Q: What chemical problem does this site pose for an antibody?

A: The target, the flagellar protein FliT from Amphritea, offers a mostly helical surface where methionines, isoleucines and valine lie among charged and polar side chains. A binder has to cover greasy surface without leaving polar groups buried and unpartnered. All structures and changes in binding here come from a model's predictions, not from measurements.

Q: Here is the target sequence: MFEIIRQAFELTKQMLAAVEQNNWDEVQRLQLARQQLMQQSETLPAPTDKPTSERISQLVIAMQEMNTHIAPLLQQRRQALIKESLQNNKGRKMAKAYKTP

And here is the starting antibody Fv: VH: QVQLQQSGAELVRPGTSVKVSCKASGYTTDDFLYEWIKQRPGQGLEWIGVIFAGSPFINYNEKFRVKATLTADKSSSTAYMQLSSLTSDDSAVYFCARGLFKYWGQGTLVTVSA VL: DIVMTQAAPSVPVTPGESVSISCRSSKSLVDSDGNTRLFWFLQRPGQSPQVLIYRGSNRASGVPDRFSGSGSGTAFTLRISRVEAEDVGVYYCMQAVDATFTFGSGTRLEIK

Computed backbone of the complex, before any changes:
Amino acid sequence: MFEIIRQAFELTKQMLAAVEQNNWDEVQRLQLARQQLMQQSETLPAPTDKPTSERISQLVIAMQEMNTHIAPLLQQRRQALIKESLQNNKGRKMAKAYKTP
Amino acid sequence: QVQLQQSGAELVRPGTSVKVSCKASGYTTDDFLYEWIKQRPGQGLEWIGVIFAGSPFINYNEKFRVKATLTADKSSSTAYMQLSSLTSDDSAVYFCARGLFKYWGQGTLVTVSA
Amino acid sequence: DIVMTQAAPSVPVTPGESVSISCRSSKSLVDSDGNTRLFWFLQRPGQSPQVLIYRGSNRASGVPDRFSGSGSGTAFTLRISRVEAEDVGVYYCMQAVDATFTFGSGTRLEIK
């Protein structure tokens, strides 16, 4: 479990950097990769020792803090794409871009 | 707007169990944490534990490890806390929170009465 | 567990003036990444708590800039400038350095 959470943390760091650079294709790729890692963790046993639980907790806290910066920018981006699609009347391909897993 | 709606007040007898629900709506998929907090009448806040959405990782305050059982249903965006072997010391308001305490439910009053 | 101490159970203040609320920890709250894992919360009468400050000094979204957090290591301060009537409530510090989060006992802000 620790290694999967550590990898998810590293992907979250990359997502924050990509968001700050407006690299939305990279943000989407990283979000999907992180989602797959978290799905894999659902099949793993919970850690049994306190030192490992503390390390995981610290990683998840750091991930949540980065998400407070990432999530509003993703929301603003989704809203901008919806507004553009409505103005252009070409919205079917844009509707696929708005779907989340 | 993320909103957390908790289940209603409970009046229960000693030695029984109660299950409190916390349903999230309007949240982003990037939030991982549901936190649970106890507040006895006129008292301070006490952290019960955290459950990570999409992970089997649950972290309890050892004081509550036997008393509380945390679960989550990712498909319904609902977290649950079950309290077992209730005593008068368990009479309190119980809060859920999400996103590292960014969003809070309204609280659920549990009253344990003989 | 890390013990969080708020020595003052209440602090009186005159509206428009500034006040400081103190919190001490039994252990350093600096994490391996160099961040201070300290939160400040406000609970207004009859309401759920709300986060004011995270990482010792960062204001949560929507929190006025008259709230500021400072300190590091084991000693922390929440400063409230130009206190308003809506600031009445109980202020809690909380550590999130180890796996078990712990709150201080709370400090009630009273308007004189």
């Amino acid at each position: 479990m620790f290694e999967i959470i550590r990898q998810a943390f590293e992907l979250t760091k990359q997502m924050l950097a990509a968001v700050e650079q407006n690299n939305w294709d990279e943000v989407q790729r990283l979000q999907l990769a992180r989602q797959q890692l978290m799905q894999q963790s659902e099949t793993l046993p919970a850690p049994t020792d306190k030192p490992t639980s503390e390390r995981i907790s610290q990683l998840v806290i750091a991930m949540q803090e980065m998400n407070t910066h990432i999530a509003p920018l993703l929301q603003q981006r989704r809203q901008a794409l919806i507004k553009e699609s409505l103005q252009n009347n070409k919205g079917r391909k844009m509707a696929k871009a708005y779907k989340t897993p | 707007q993320v909103q957390l709606q908790q289940s209603g007040a409970e009046l229960v007898r000693p030695g029984t169990s109660v299950k409190v629900s916390c349903k999230a709506s309007g949240y982003t998929t990037d939030d991982f944490l549901y936190e649970w907090i106890k507040q006895r009448p006129g008292q301070g806040l006490e952290w019960i534990g955290v459950i990570f959405a999409g992970s089997p990782f649950i972290n309890y305050n050892e004081k509550f490890r036997v008393k509380a059982t945390l679960t989550a249903d990712k498909s319904s965006s609902t977290a649950y806390m079950q309290l077992s072997s209730l005593t008068s010391d368990d009479s309190a308001v119980y809060f859920c929170a999400r996103g590292l305490f960014k969003y809070w439910g309204q609280g659920t009053l549990v009253t344990v009465s003989a | 567990d890390i013990v969080m101490t708020q020595a003052a159970p209440s602090v009186p203040v005159t509206p428009g003036e500034s006040v400081s609320i103190s919190c001490r920890s039994s252990k350093s709250l600096v994490d391996s990444d160099g961040n201070t894992r300290l939160f400040w919360f406000l609970q207004r009468p009859g309401q759920s708590p709300q986060v004011l400050i995270y990482r010792g000094s960062n204001r949560a979204s929507g929190v006025p800039d008259r709230f500021s957090g400072s300190g590091s290591g084991t000693a922390f301060t929440l400063r409230i400038s130009r206190v308003e009537a809506e600031d009445v409530g109980v202020y809690y510090c909380m550590q999130a350095v180890d796996a078990t989060f712990t709150f201080g006992s709370g400090t009630r802000l009273e308007i004189k």

How are the residues named?

A: Numbering runs sequentially along each chain, not by an antibody scheme. Binder residues are marked heavy or light, and all others are the target's. Each mutant is built on, and compared with, the best design so far, the incumbent.

Q: What comes of tyrosine in place of heavy Phe52, with threonine in place of light Ala96?

A: Computed binding goes down sharply, and the starting design remains the incumbent. Heavy Phe52 rests on Val60, while light Ala96 only grazes Ile61. A hydroxyl may be unwelcome on that greasy surface, but the mutant has no reliable placement, and either swap could be responsible.

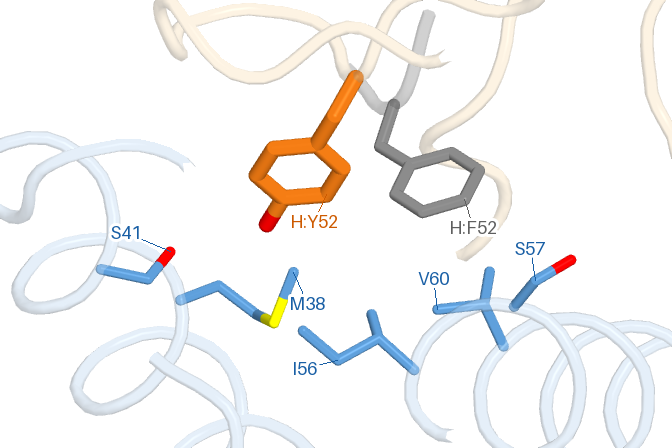
Tyrosine in place of heavy Phe52, laid onto the earlier pose near Ile56, Ser57 and Val60, with the old side chain gray, the new one orange and target residues blue. These views use one predicted model apiece and draw its polar contacts as dashes; the text counts only contacts that most of the models share.

Q: And glutamine in place of heavy Lys102?

A: This is predicted to weaken binding, so it is dropped. The lysine has no stable contact with the target, and the glutamine merely brushes Thr68. Heavy Pro56 loses its packing against Ser41, but the contacts give no clear explanation.

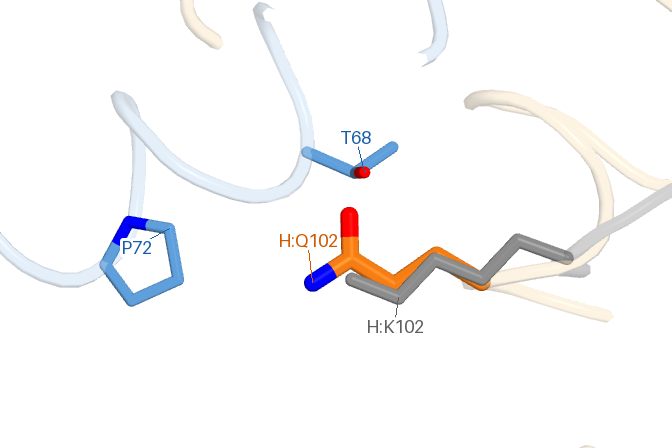
Glutamine in place of heavy Lys102, with Thr68 and Pro72.

Q: What about threonine in place of heavy Asp31 and phenylalanine in place of heavy Gly54?

A: The mutant outperforms in silico and becomes the incumbent, carrying both swaps. Heavy Gly54 hardly reaches the target, whereas the new ring lies against Ile5, Met38 and Val60. Heavy position 31 only skims Gln64 with either residue. Covering more hydrophobic surface is a plausible reason, though neither swap is tested alone.

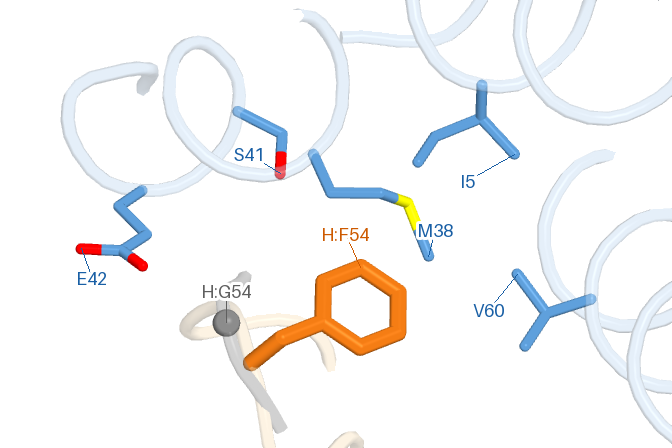
Phenylalanine in place of heavy Gly54, with Ile5, Met38 and Val60.

Q: How does lysine in place of heavy Phe32 fare, alongside serine in place of light Tyr54?

A: It underperforms badly in silico and is discarded. In the incumbent, heavy Phe32 nestles against Met38, Met63, Gln64 and Asn67, and light Tyr54 leans on His69. The mutant cannot be placed with confidence. Putting a charge among methionines seems costly, but the loss of the tyrosine ring may also count.

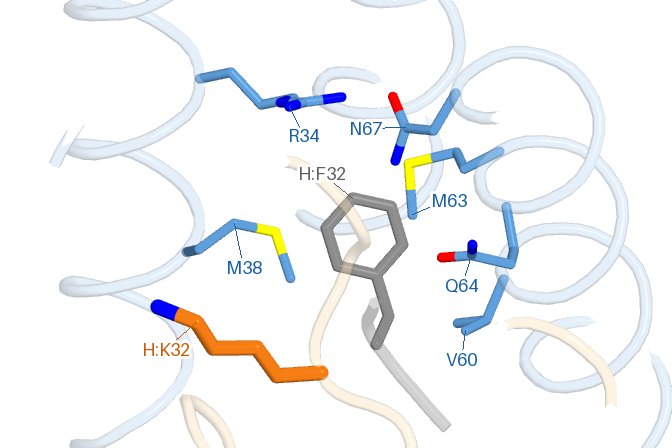
Lysine in place of heavy Phe32, with Arg34, Met38, Met63 and Gln64.

Q: Suppose there is tyrosine in place of heavy Phe52 and glycine in place of heavy Phe54?

A: Computed binding falls steeply, so the incumbent stays. The original rings together cover Ile5, Met38, Ile56 and Val60, and the mutant has no trustworthy pose. The starting design manages with glycine at heavy 54, which casts suspicion on the tyrosine, now present in both large losses involving heavy 52.

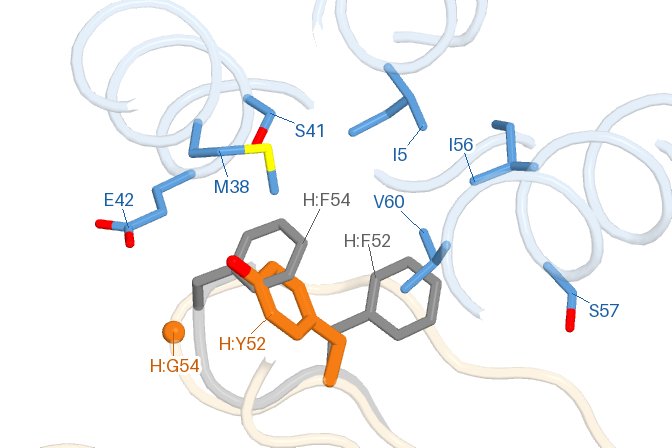
Glycine in place of heavy Phe54 and tyrosine in place of heavy Phe52, with Ile5, Met38, Ile56 and Val60.

Q: What happens with leucine in place of heavy Phe54 and glutamine in place of heavy Phe57?

A: The pair is predicted to weaken binding greatly and is not kept. Besides altering the side chain on Ile5, Met38 and Val60, it removes the ring that spans Met1, Pro47, Ser53, Ile56 and Ser57. Glutamine probably covers that patch poorly, but with the mutant's position uncertain, the blame cannot be divided.

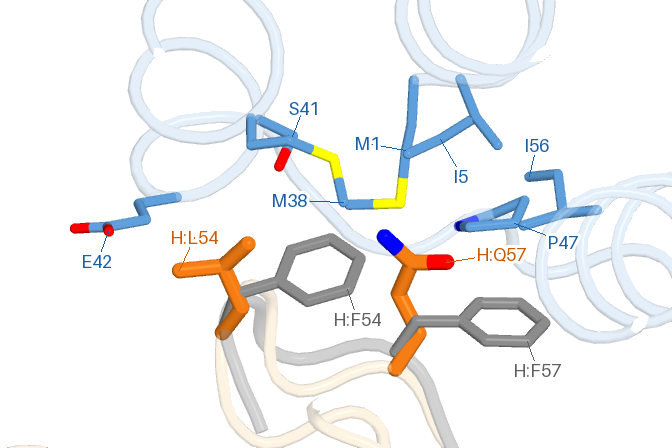
Glutamine in place of heavy Phe57 and leucine in place of heavy Phe54, laid onto the earlier pose near Met1, Met38, Pro47 and Ile56.

Q: And tryptophan in place of heavy Phe52, plus glutamine in place of heavy Gly99?

A: Computed binding goes far down, leaving the incumbent unchanged. Heavy Phe52 fits against Ile56 and Val60, and heavy Gly99 sits just at the edge of Gln64. Both replacements add bulk, so crowding is a reasonable guess, though no dependable pose emerges to show it.

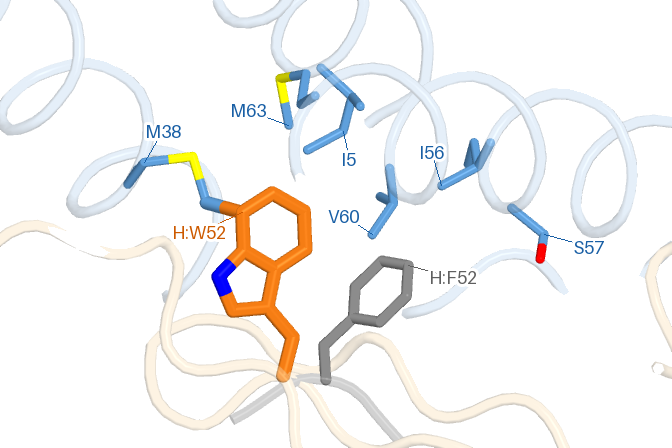
Tryptophan in place of heavy Phe52, with Ile56, Ser57 and Val60.

Q: What does glycine in place of light Phe39 do?

A: Computed binding is about the same, and the swap is not adopted. Neither residue keeps a contact with the target. Heavy Leu33 slips off Ile61 and Gln64, and heavy Phe57 off Met1, at no evident cost. This says little about whether the antibody needs that ring to fold.

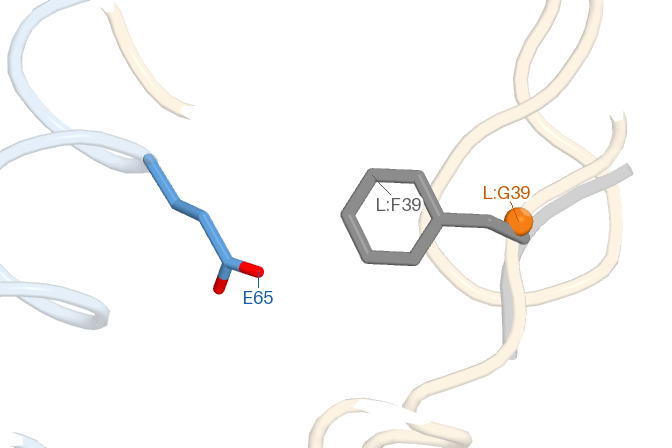
Glycine in place of light Phe39, with Glu65.

Q: How about methionine in place of heavy Phe32 and threonine in place of heavy Gly99?

A: This mutant underperforms by a wide margin in silico and is set aside. Its placement is unresolved. Methionine is greasy but may not reproduce the flat ring's fit against Met38, Met63 and Gln64. Alternatively, heavy 99, close to Gln64, may have no room for a side chain.

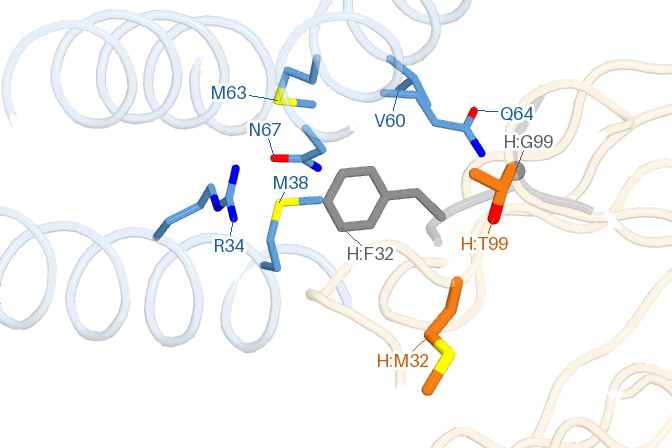
Methionine in place of heavy Phe32 and threonine in place of heavy Gly99, with Met38, Met63 and Gln64.

Q: What follows from isoleucine in place of heavy Leu100 and lysine in place of light Arg37?

A: Computed binding goes down, and the incumbent holds. The isoleucine keeps Ile61 but trades Glu65 for Gln64, while the lysine preserves the salt bridge to Glu65. Matching charge and greasiness is apparently not enough. Side-chain shape may matter at either position.

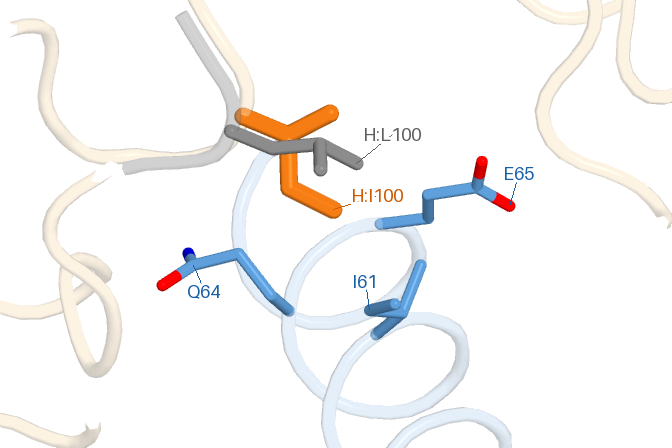
Isoleucine in place of heavy Leu100, with Ile61, Gln64 and Glu65.

Q: And isoleucine in place of heavy Thr28, with phenylalanine in place of light Ala96?

A: Together they are predicted to strengthen binding, and both enter the new incumbent. Heavy 28 has no lasting target contact before or after. Light Ala96 also has none, but the phenylalanine reaches Ile61 and Glu65. That added packing is the likelier explanation, although the swaps are not separated.

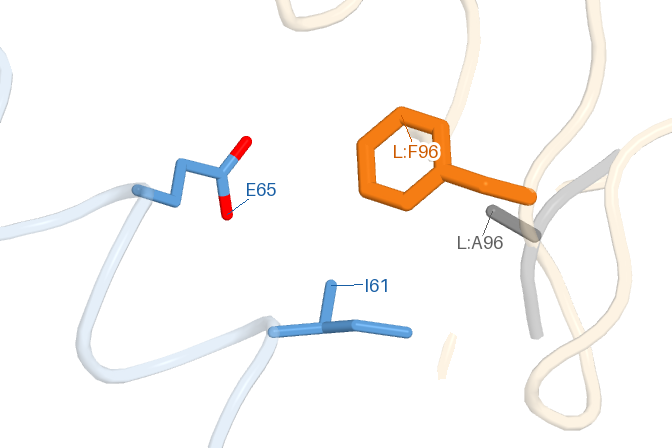
Phenylalanine in place of light Ala96, with Ile61 and Glu65.

Q: What about histidine in place of heavy Phe54?

A: Computed binding holds roughly level, so phenylalanine stays. In this incumbent's model, the ring only skirts Met38, Ser41 and Glu42. Histidine lies against Met38 and hydrogen-bonds to Glu42, while heavy Leu100 loses Ile61. The position seems to border greasy and polar surface, accommodating either ring.

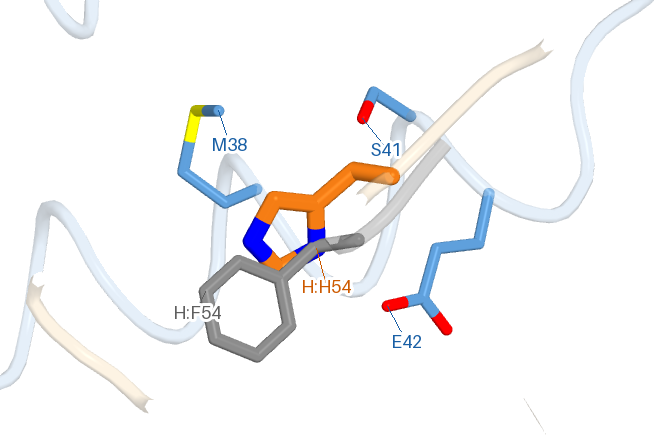
Histidine in place of heavy Phe54, with Met38, Ser41 and Glu42.

Q: And leucine in place of light Tyr54?

A: It performs about equally in silico and is not carried forward. The tyrosine now just brushes His69, and the leucine just brushes Thr68. Such glancing contacts suggest that this framework position contributes little here.

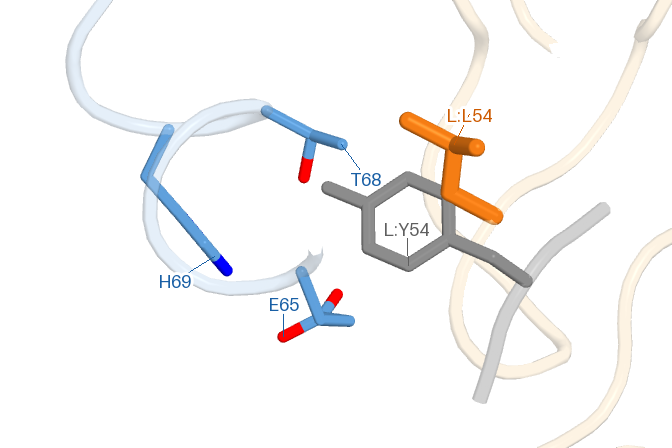
Leucine in place of light Tyr54, with Thr68 and His69.

Q: What results from valine in place of heavy Phe32 and leucine in place of heavy Ser55?

A: The mutant underperforms in silico, so neither swap is kept. Valine retains the backbone hydrogen bond to Gln64 but gives up the ring's packing on Arg34, Met38, Met63, Gln64 and Asn67. The leucine settles on Met1, which the serine scarcely reaches. The lost ring probably outweighs anything gained there.

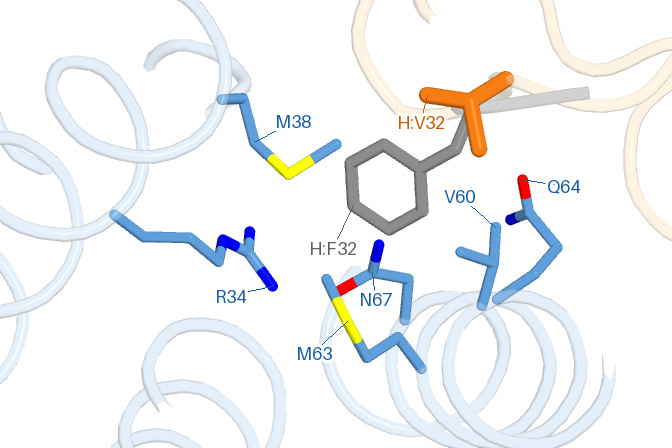
Valine in place of heavy Phe32, with Arg34, Met38, Met63, Gln64 and Asn67.

Q: How does tyrosine in place of heavy Phe57 do, with leucine in place of light Arg37?

A: That combination is predicted to weaken binding and is dropped. The tyrosine hydrogen-bonds to Ser57 and the backbone of Ser53 but leaves Met1 and Ile56. The leucine forfeits the salt bridge to Glu65. Either loss could matter, and the new hydrogen bonds apparently do not compensate.

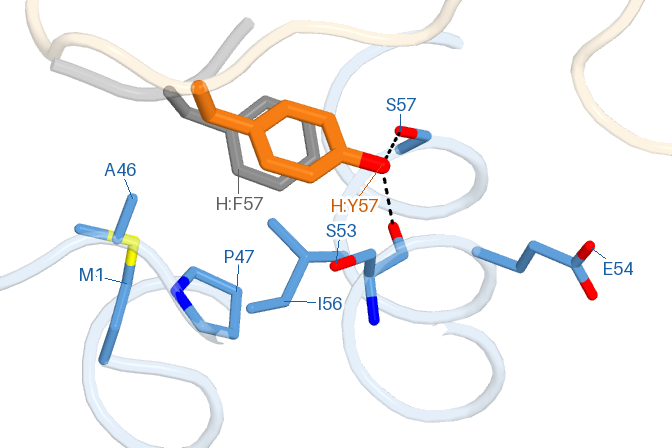
Tyrosine in place of heavy Phe57, with Met1, Pro47, Ser53, Ile56 and Ser57.

Q: And lysine in place of heavy Phe32 on its own?

A: Computed binding plunges, and the incumbent stands. No convincing pose is found, and this time a single swap is responsible. Lysine removes the ring from Met38 and Met63 and would bring a positive charge near Arg34, so both lost packing and repulsion may contribute.

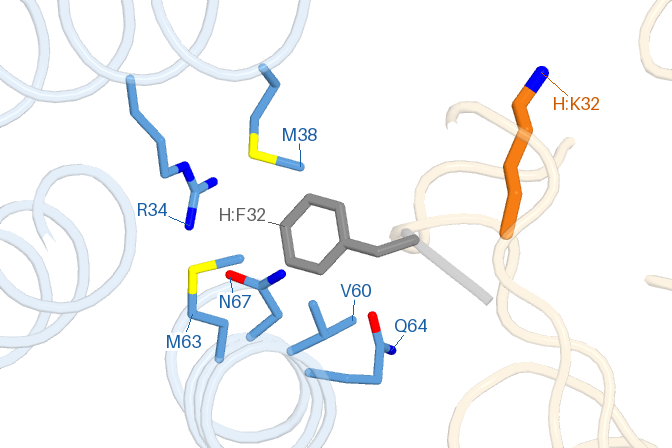
Lysine in place of heavy Phe32, with Arg34, Met38 and Met63.

Q: What does valine in place of heavy Ser55 do?

A: Computed binding goes up, and this mutant takes over as the incumbent. Serine is barely within reach of Met1, Ser41 and Glu42, whereas valine tucks against Met1, Ile5 and Ile56. A compact greasy group appears to suit that cluster. Contacts also shift elsewhere, with heavy Asp30 gaining a salt bridge to Arg34 and heavy Leu100 leaving Ile61.

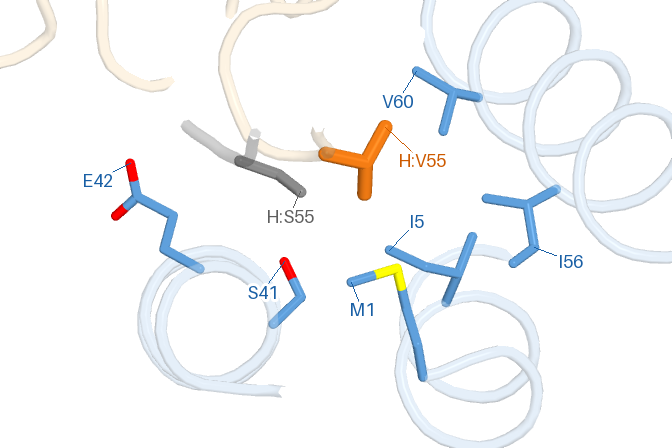
Valine in place of heavy Ser55, with Met1, Ile5 and Ile56.

Q: And lysine in place of light Val97?

A: It underperforms in silico, so valine stays. Neither residue holds a contact with the target. Elsewhere, packing is lost between heavy Pro56 and Met1, light Arg37 and Glu65, and light Arg55 and His69. The effect seems indirect, and its cause is unclear.

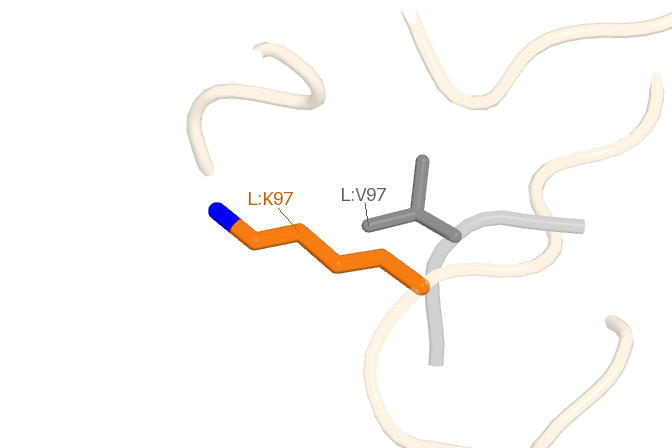
Lysine in place of light Val97, with no target residue close enough to be drawn.

Q: Which design is best overall?

A: It is the incumbent carrying heavy Ile28, Thr31, Phe54 and Val55, plus light Phe96. It far outperforms the start in silico, though its modelled interface is only moderately confident.

Its sequence is: VH: QVQLQQSGAELVRPGTSVKVSCKASGYITDTFLYEWIKQRPGQGLEWIGVIFAFVPFINYNEKFRVKATLTADKSSSTAYMQLSSLTSDDSAVYFCARGLFKYWGQGTLVTVSA VL: DIVMTQAAPSVPVTPGESVSISCRSSKSLVDSDGNTRLFWFLQRPGQSPQVLIYRGSNRASGVPDRFSGSGSGTAFTLRISRVEAEDVGVYYCMQFVDATFTFGSGTRLEIK

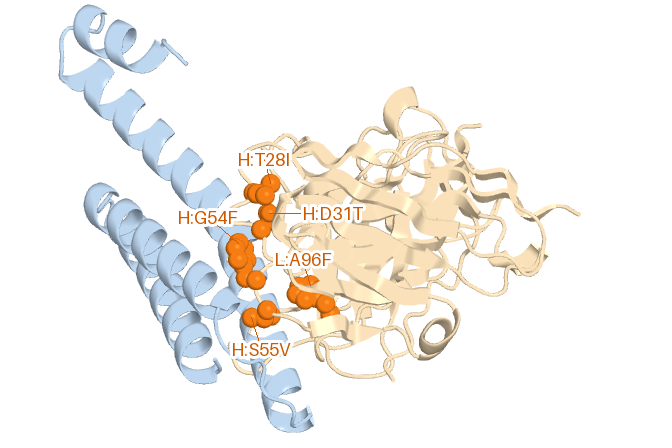
The whole final complex, with the target pale blue, the binder pale orange and side chains that differ from the start as orange spheres.

Q: What does this target want from a binder?

A: The predictions favor broad hydrophobic cover from the heavy chain. That means phenylalanine at heavy 32 against Met38 and Met63, at heavy 52 against Val60, and at heavy 57 against Met1, Pro47 and Ile56. They also favor valine at heavy 55 on Met1, Ile5 and Ile56, while heavy 54 takes phenylalanine or histidine beside Met38 and Glu42. Light Phe96 adds packing at Glu65, though its benefit is not isolated.

Around this core, the best model pairs opposite charges: heavy Asp30 with Arg34, heavy Lys74 with Glu42, and light Arg37 and light Arg55 with Glu65.

The clearest thing to avoid is lysine at heavy 32, and the predictions also disfavor glutamine at heavy 102 and lysine at light 97. On the weaker evidence of paired swaps, they argue against larger or more polar rings at heavy 52, polar replacements at heavy 57, side chains at heavy 99, and replacing heavy Leu100 or light Arg37.